Recognizing a mixed surface on a Treponema cofactor biosynthesis protein

The site on this Treponema dinitrogenase iron-molybdenum cofactor biosynthesis protein posed a problem of mixed chemistry. Its helices, strand and loops placed aromatic and aliphatic side chains beside charges of both signs, all to be met by one helical minibinder of 94 residues. All structures and outcomes here came from a predictive model rather than measurement, and real binding may differ.

Target: MAYKIAIGTSDKKSVNLHFGEIESVSVYEVNESDGSYSFLEERKITRDPEKEECESGCSCGSNFAVKVGEVVSDCTYFLVAKIGPKPHRLLQENKVNCLEAPFEIEEAVSKLNGYYISHKKRESHVF

Starting binder: SRYREAALAQFDEMRRFLREGGGSPEGQEEYLQFLADQLDVIFFFMAQDEGPSPEELRELERAFRELKRELSARQYEEFYRAFRRLIEEYLAAQ

Predicted starting complex, target first:
């Protein structure tokens, strides 16, 4: 079986973008059996400055985070170098599990697949 | 290890969020659970990298004890149980 991940990367070599710097995400498919992965596509993130300014009482980060969450909604994980608490919370509302994994992509995916398999074997929200 | 600062920063964020409040009680619980899930990932990555030294582990346990002062008894029980289980899994993997 396979699952999708989104990565904030500028060079397709490392997870090097902070959430607020992202203009696009690179989407990969990961084979859970061995952690191998392949690039699927790049997805653009379009900010709507008019909508952000028109929303009463909203912060600009809130609209962007909602937009990003929609773009990556089919991904099991979203990897960035760093993310603040507000956008993190908004991504969680879209059931996007955003993780800070500031590594080379190969290392990040290897570690992530280990976590995915461990979490799946428990079959629960065990904490 | 390189995750020590990340884990401590996560504990600080949890404490800050509890002190500031935010949203409904249900939303607060949901976000705290999300922060705990992220800490779980940090510990998993730490164990796969080089693991914490005994000194780092004590520092993390002390930081978690400080977090206890900001948690309800119910929140503490859930987060502490998960935290201990993760540490035990790491030690067992040694």
């Amino acid at each position: 079986m396979a699952y999708k991940i989104a990565i904030g990367t500028s060079d397709k070599k490392s997870v090097n973008l902070h959430f607020g710097e992202i203009e696009s995400v690179s989407v990969y498919e990961v084979n859970e059996s061995d952690g191998s992965y392949s690039f699927l596509e790049e997805r653009k993130i379009t900010r709507d400055p008019e909508k952000e300014e028109c929303e009463s009482g909203c912060s600009c980060g809130s609209n962007f985070a909602v937009k990003v969450g929609e773009v990556v909604s089919d991904c099991t994980y979203f990897l960035v170098a760093k993310i603040g608490p507000k956008p993190h919370r908004l991504l969680q509302e879209n059931k996007v599990n955003c993780l800070e994994a500031p590594f080379e992509i190969e290392e990040a995916v290897s570690k992530l697949n280990g976590y995915y398999i461990s979490h799946k074997k428990r079959e629960s929200h065990v904490f | 290890s390189r995750y020590r600062e990340a884990a401590l920063a996560q504990f600080d964020e949890m404490r800050r969020f509890l002190r500031e409040g935010g949203g409904s009680p249900e939303g607060q619980e949901e976000y705290l659970q999300f922060l705990a899930d992220q800490l779980d990932v940090i510990f998993f990555f730490m164990a796969q990298d080089e693991g914490p030294s005994p000194e780092e582990l004590r520092e993390l346990e002390r930081a978690f004890r400080e977090l206890k002062r900001e948690l309800s008894a119910r929140q503490y029980e859930e987060f502490y149980r998960a935290f201990r289980r993760l540490i035990e899994e790491y030690l067992a993997a040694q």

Each design was made from, and compared with, the best one so far, called the reference. Every swap was in the binder.

1. The predicted binding outcome for R2D, against the starting binder, was a loss. R2, in the first helix, had formed a salt bridge with target E107. Aspartate put like charges together, a plausible cause, although the variant had no reliable pose to inspect.

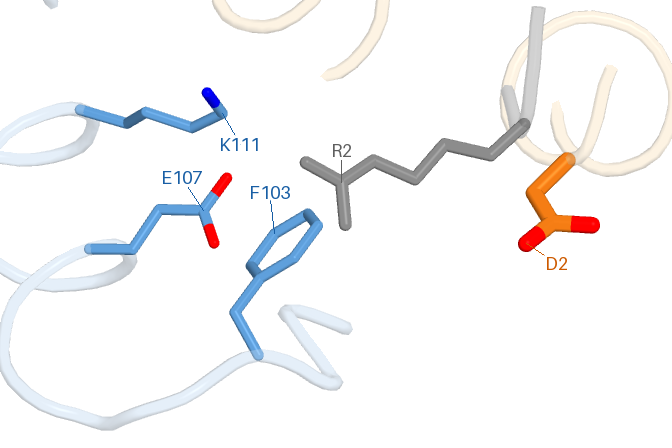
R2D overlaid on the reference pose near target F103, E107 and K111, with the old side chain gray, the new one orange and target residues blue. In every panel, a dashed line is a polar contact in that particular model; the description keeps to bonds found in a majority of the models.

2. The D37K variant's modelled hold on the target was firmer, and it became the reference. In the second helix, D37 had only grazed target F127; lysine brushed target N97, L99 and Y115 instead. Such light contacts explained little, though binder Q10 also gained a hydrogen bond to target E100.

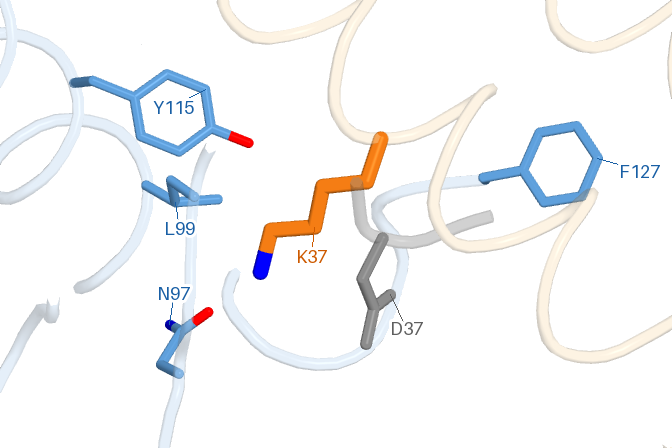
D37K with target N97, L99, Y115 and F127.

3. Together, F44V and D49P were predicted to weaken binding greatly. F44, in the second helix, had lain against target G114, Y115 and S118, while D49, in the following loop, had paired with target K111. No dependable pose emerged, and either the lost ring or the lost charge could have been responsible.

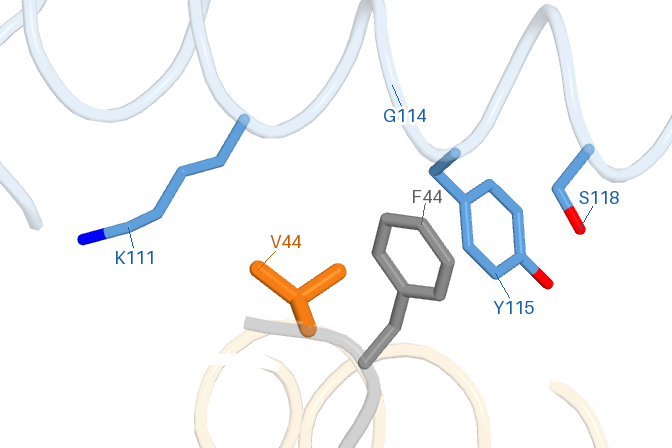
F44V overlaid on the reference pose near target K111, G114, Y115 and S118.

4. For F34Y, the computed result was a loss. F34, in the second helix, had nestled against target I83, H88 and E100, but tyrosine kept only H88. New polar contacts elsewhere, including salt bridges to target R122, did not compensate. The hydroxyl apparently disturbed the ring's fit.

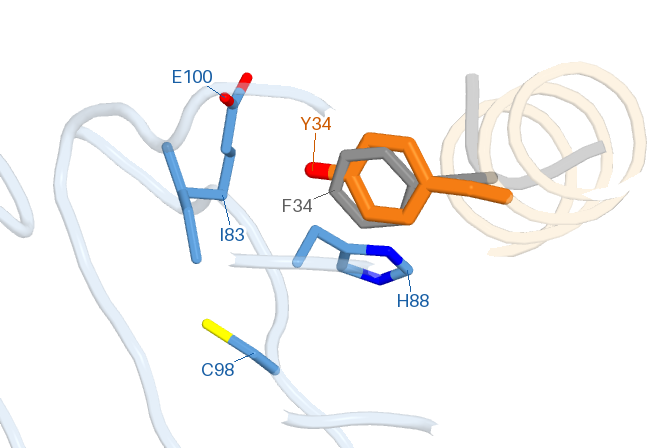
F34Y with target I83, H88, C98 and E100.

5. With Q10L and F34Y, the expected hold was looser than the reference's. Leucine, in the first helix, gave up Q10's hydrogen bond to target E100. Tyrosine now hydrogen-bonded to target H88 and the backbone of V96 and C98, but binder E13 lost its salt bridge with target K82, and binder Q38 its bond to the E100 backbone. New hydrogen bonds thus came at the expense of existing ones.

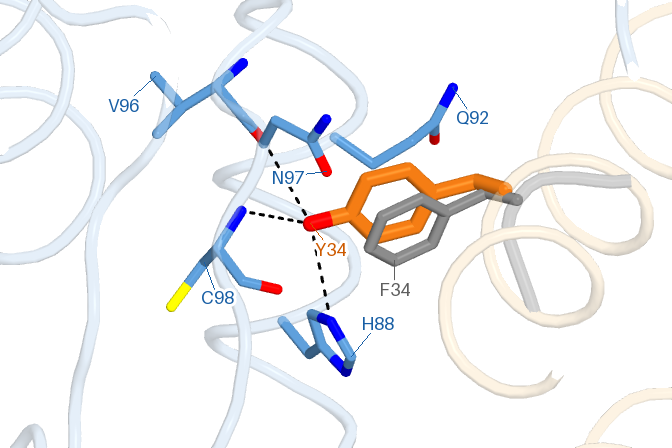
F34Y, with the earlier binder overlaid on the new pose, near target H88, Q92, V96, N97 and C98.

6. The swap A6S weakened predicted binding. A6, in the first helix, had rested on target F103, whereas the more polar serine found no lasting partner. The binder shifted, and its Q10, F34 and Q38 lost contacts with target E100. The small alanine contact may have helped to seat the whole interface.

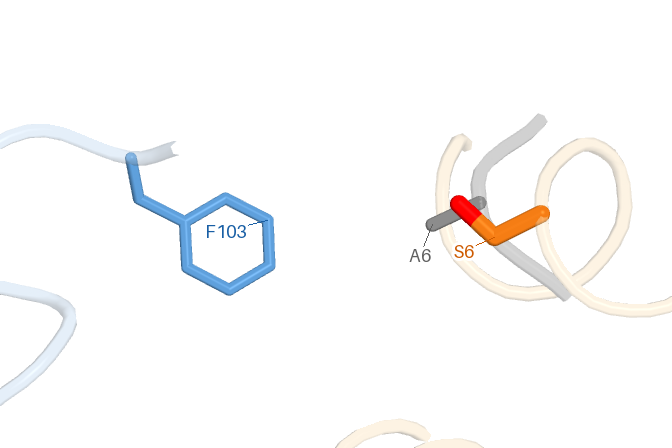
A6S with target F103.

7. The modelled outcome for F45Y was a large loss. F45, in the second helix, had sat among target F103, K111 and L112. The variant could not be placed with confidence, suggesting that this largely nonpolar recess lacked room or a partner for a hydroxyl.

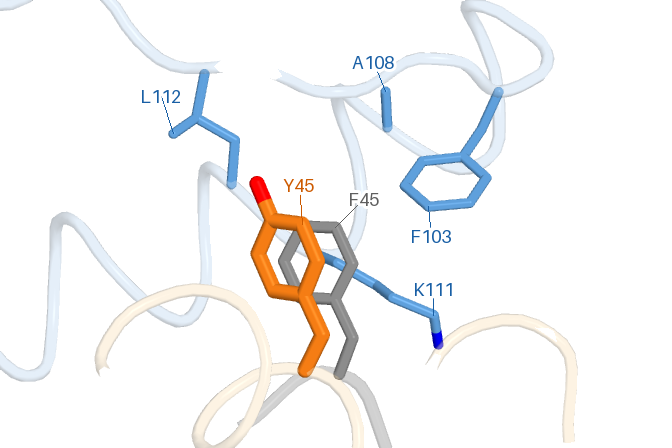
F45Y with target F103, A108, K111 and L112.

8. Judged against the reference, the design with F44L and Y90R had a far looser predicted hold. Leucine retained target Y115 but lost G114 and S118, and binder D40 lost its hydrogen bond to Y115. Position 90, in the fourth helix, made no persistent contact before or after. Suspicion therefore fell on removing the broad F44 ring, though that swap was never tested alone.

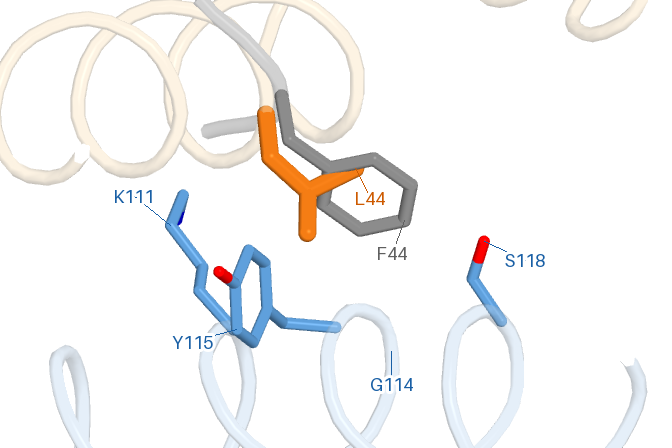
F44L with target K111, G114, Y115 and S118.

9. Combining F34Y with E78L was computed to weaken binding. Tyrosine kept target I83 and H88 but again lost E100. Neither residue at position 78, in the fourth helix, engaged the target steadily, so the result was consistent with the cost of F34Y alone.

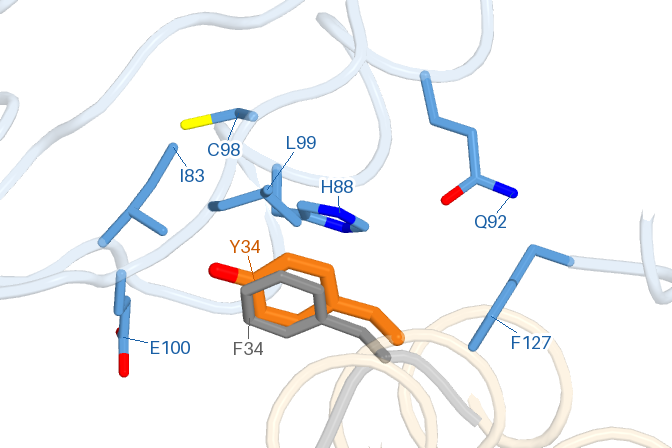
F34Y with target I83, H88, Q92, C98, L99 and E100.

10. For Y3R with Y31I, the prediction was a heavy loss. Y3, in the first helix, had leaned on target F103 and K111 while hydrogen-bonding to E107 and K111. Y31, in the second, had covered target P85. Both rings went at once and no credible pose remained, so their contributions could not be separated.

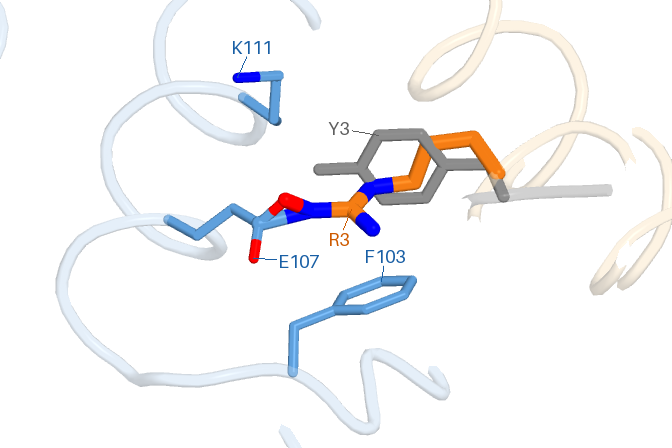
Y3R with target F103, E107 and K111.

11. The variant carrying Q38L and E89Q was expected to hold much more loosely. Q38, in the second helix, had lain against target L99 and E100 and hydrogen-bonded to the E100 backbone, a bond leucine's side chain cannot make. E89, in the fourth helix, had only skimmed target R122. Q38L seemed the likelier cause, but the pose was too uncertain to tell.

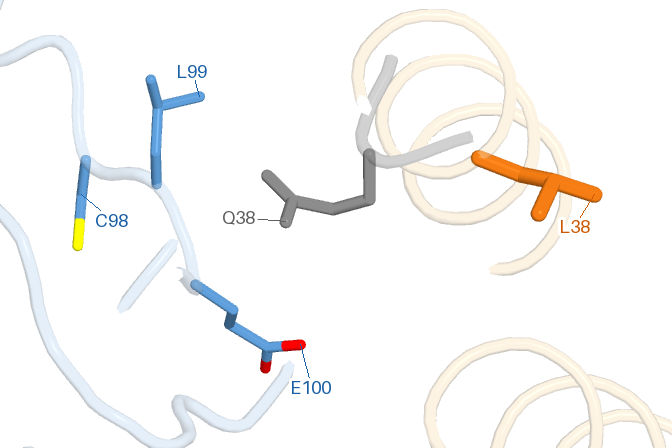
Q38L overlaid on the reference pose near target C98, L99 and E100.

12. In the model, Q38R weakened binding. Arginine formed a salt bridge with target E100 in place of glutamine's packing and backbone bond. The binder moved, breaking the links from its Y3, Q10 and E13 to target E107, E100 and K82, respectively. Complementary charge seemed a poor substitute for a close fit against the strand.

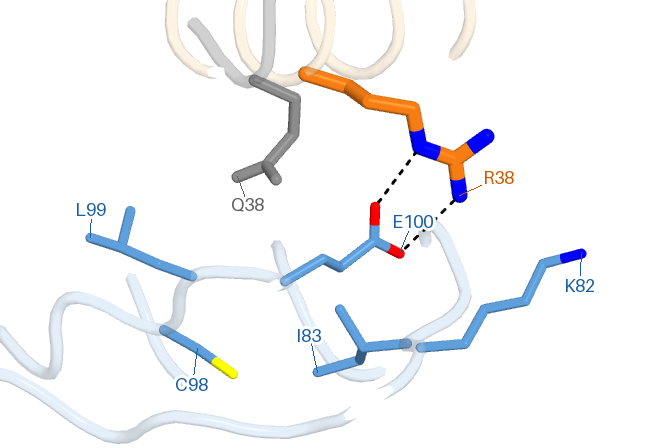
Q38R with target K82, I83, C98, L99 and E100.

13. The computed outcome for A6H with Y31W was a gain, and both swaps entered the reference. Histidine kept alanine's contact with target F103 and added P102, while tryptophan spread from target P85 onto G84 and H88. Binder I42 also met target F103. Broader ring surfaces plausibly suited both patches, but neither swap could be credited alone.

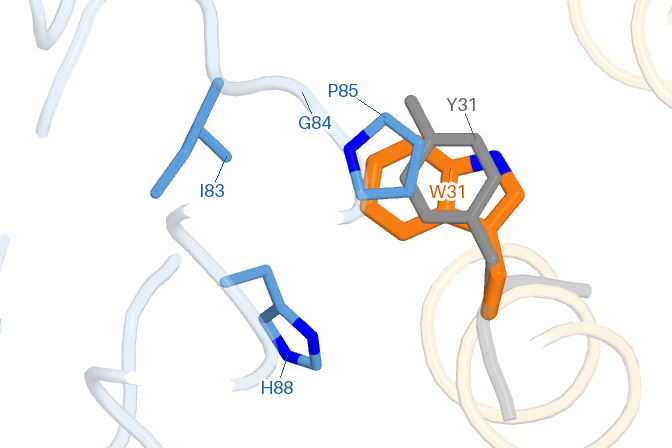
Y31W with target I83, G84, P85 and H88.

14. Against this new reference, F34Q with Y90D gave a looser modelled hold. Glutamine hydrogen-bonded to target H88 but abandoned I83 and E100. Aspartate lost the hydrogen bond that Y90 had by then made to target H119. Either could have mattered, though the result fitted a preference for a wholly nonpolar ring at position 34.

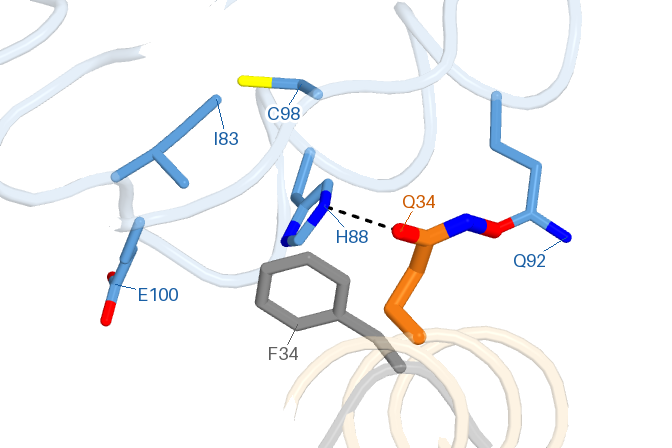
F34Q with target I83, H88, Q92, C98 and E100.

15. The effect of F45E was to weaken predicted binding sharply. Glutamate still touched target K111 but left F103 and L112, and binder Y3 lost its hydrogen bonds to target E107 and K111. Like tyrosine earlier, it brought a polar group to a place that apparently favored hydrocarbon, despite the nearby lysine.

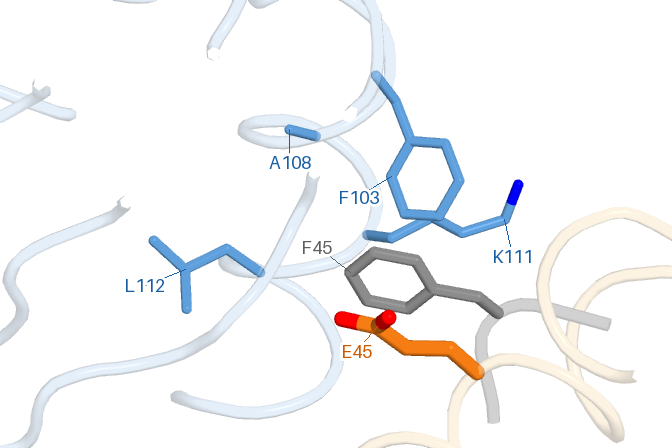
F45E with target F103, A108, K111 and L112.

16. Pairing Y3D with D40E produced a large computed loss. Aspartate at position 3 gained a salt bridge with target K111 but surrendered the tyrosine's packing and hydrogen bonds. In the second helix, D40 had hydrogen-bonded to target Y115 and H119; glutamate, one methylene longer, made no stable contact. Both shape and reach may have counted.

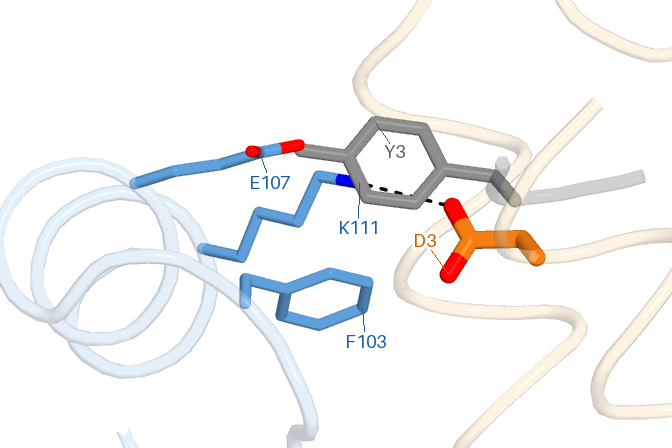
Y3D with target F103, E107 and K111.

17. With V41A and F64A, the predicted hold was firmer, and both swaps were kept. Alanine at position 41, in the second helix, touched target L99 and Y115 as valine had. Position 64, in the third helix, had no steady target contact in either form. Binder H6 gained a hydrogen bond to target E100 and binder E30 reached target P85 and K86, while some other contacts lapsed. A smaller side chain may have let the helix settle, but the contacts did not establish why the pair helped.

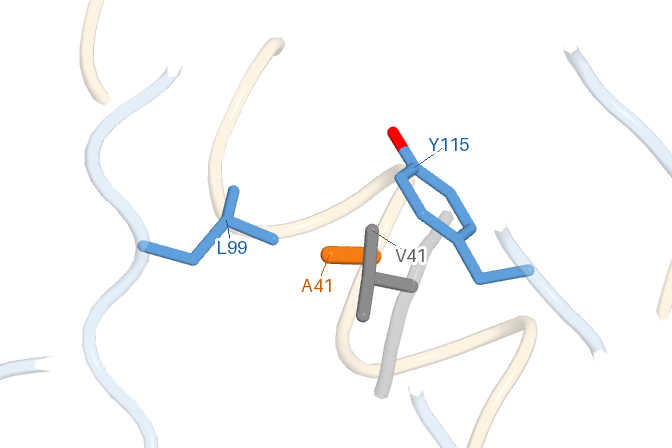
V41A with target L99 and Y115.

That design was the best overall, carrying A6H, W31 from the Y31W swap, D37K, V41A and F64A. It had a confidently modelled interface and was predicted to bind far better than the starting binder.

Final binder: SRYREHALAQFDEMRRFLREGGGSPEGQEEWLQFLAKQLDAIFFFMAQDEGPSPEELRELERAARELKRELSARQYEEFYRAFRRLIEEYLAAQ

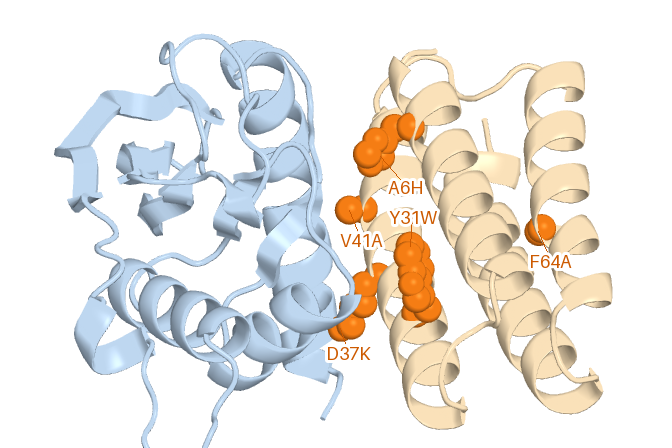
The whole final complex, with the target pale blue, the binder pale orange and side chains that differ from the start as orange spheres.

The predictions favored a second helix that presented phenylalanine at binder positions 34, 44 and 45, facing the target's I83 and H88, Y115, and L112 patches, respectively. The best design also placed tyrosine at 3 against target F103, histidine at 6 against P102, tryptophan at 31 over P85 and a small alanine at 41 against L99, although these were tested only in paired swaps.

Around that packing, the predictions favored a positive charge at binder position 2 for target E107, lysine over aspartate at 37, and glutamine at 38 for the target strand's backbone. With less direct evidence, they supported keeping binder Q10, D40 and D49 for target E100, Y115 and K111. They argued against hydroxyls or other polar groups at binder positions 34 and 45, serine at 6, smaller side chains at 44, and trading an established close fit for a new salt bridge.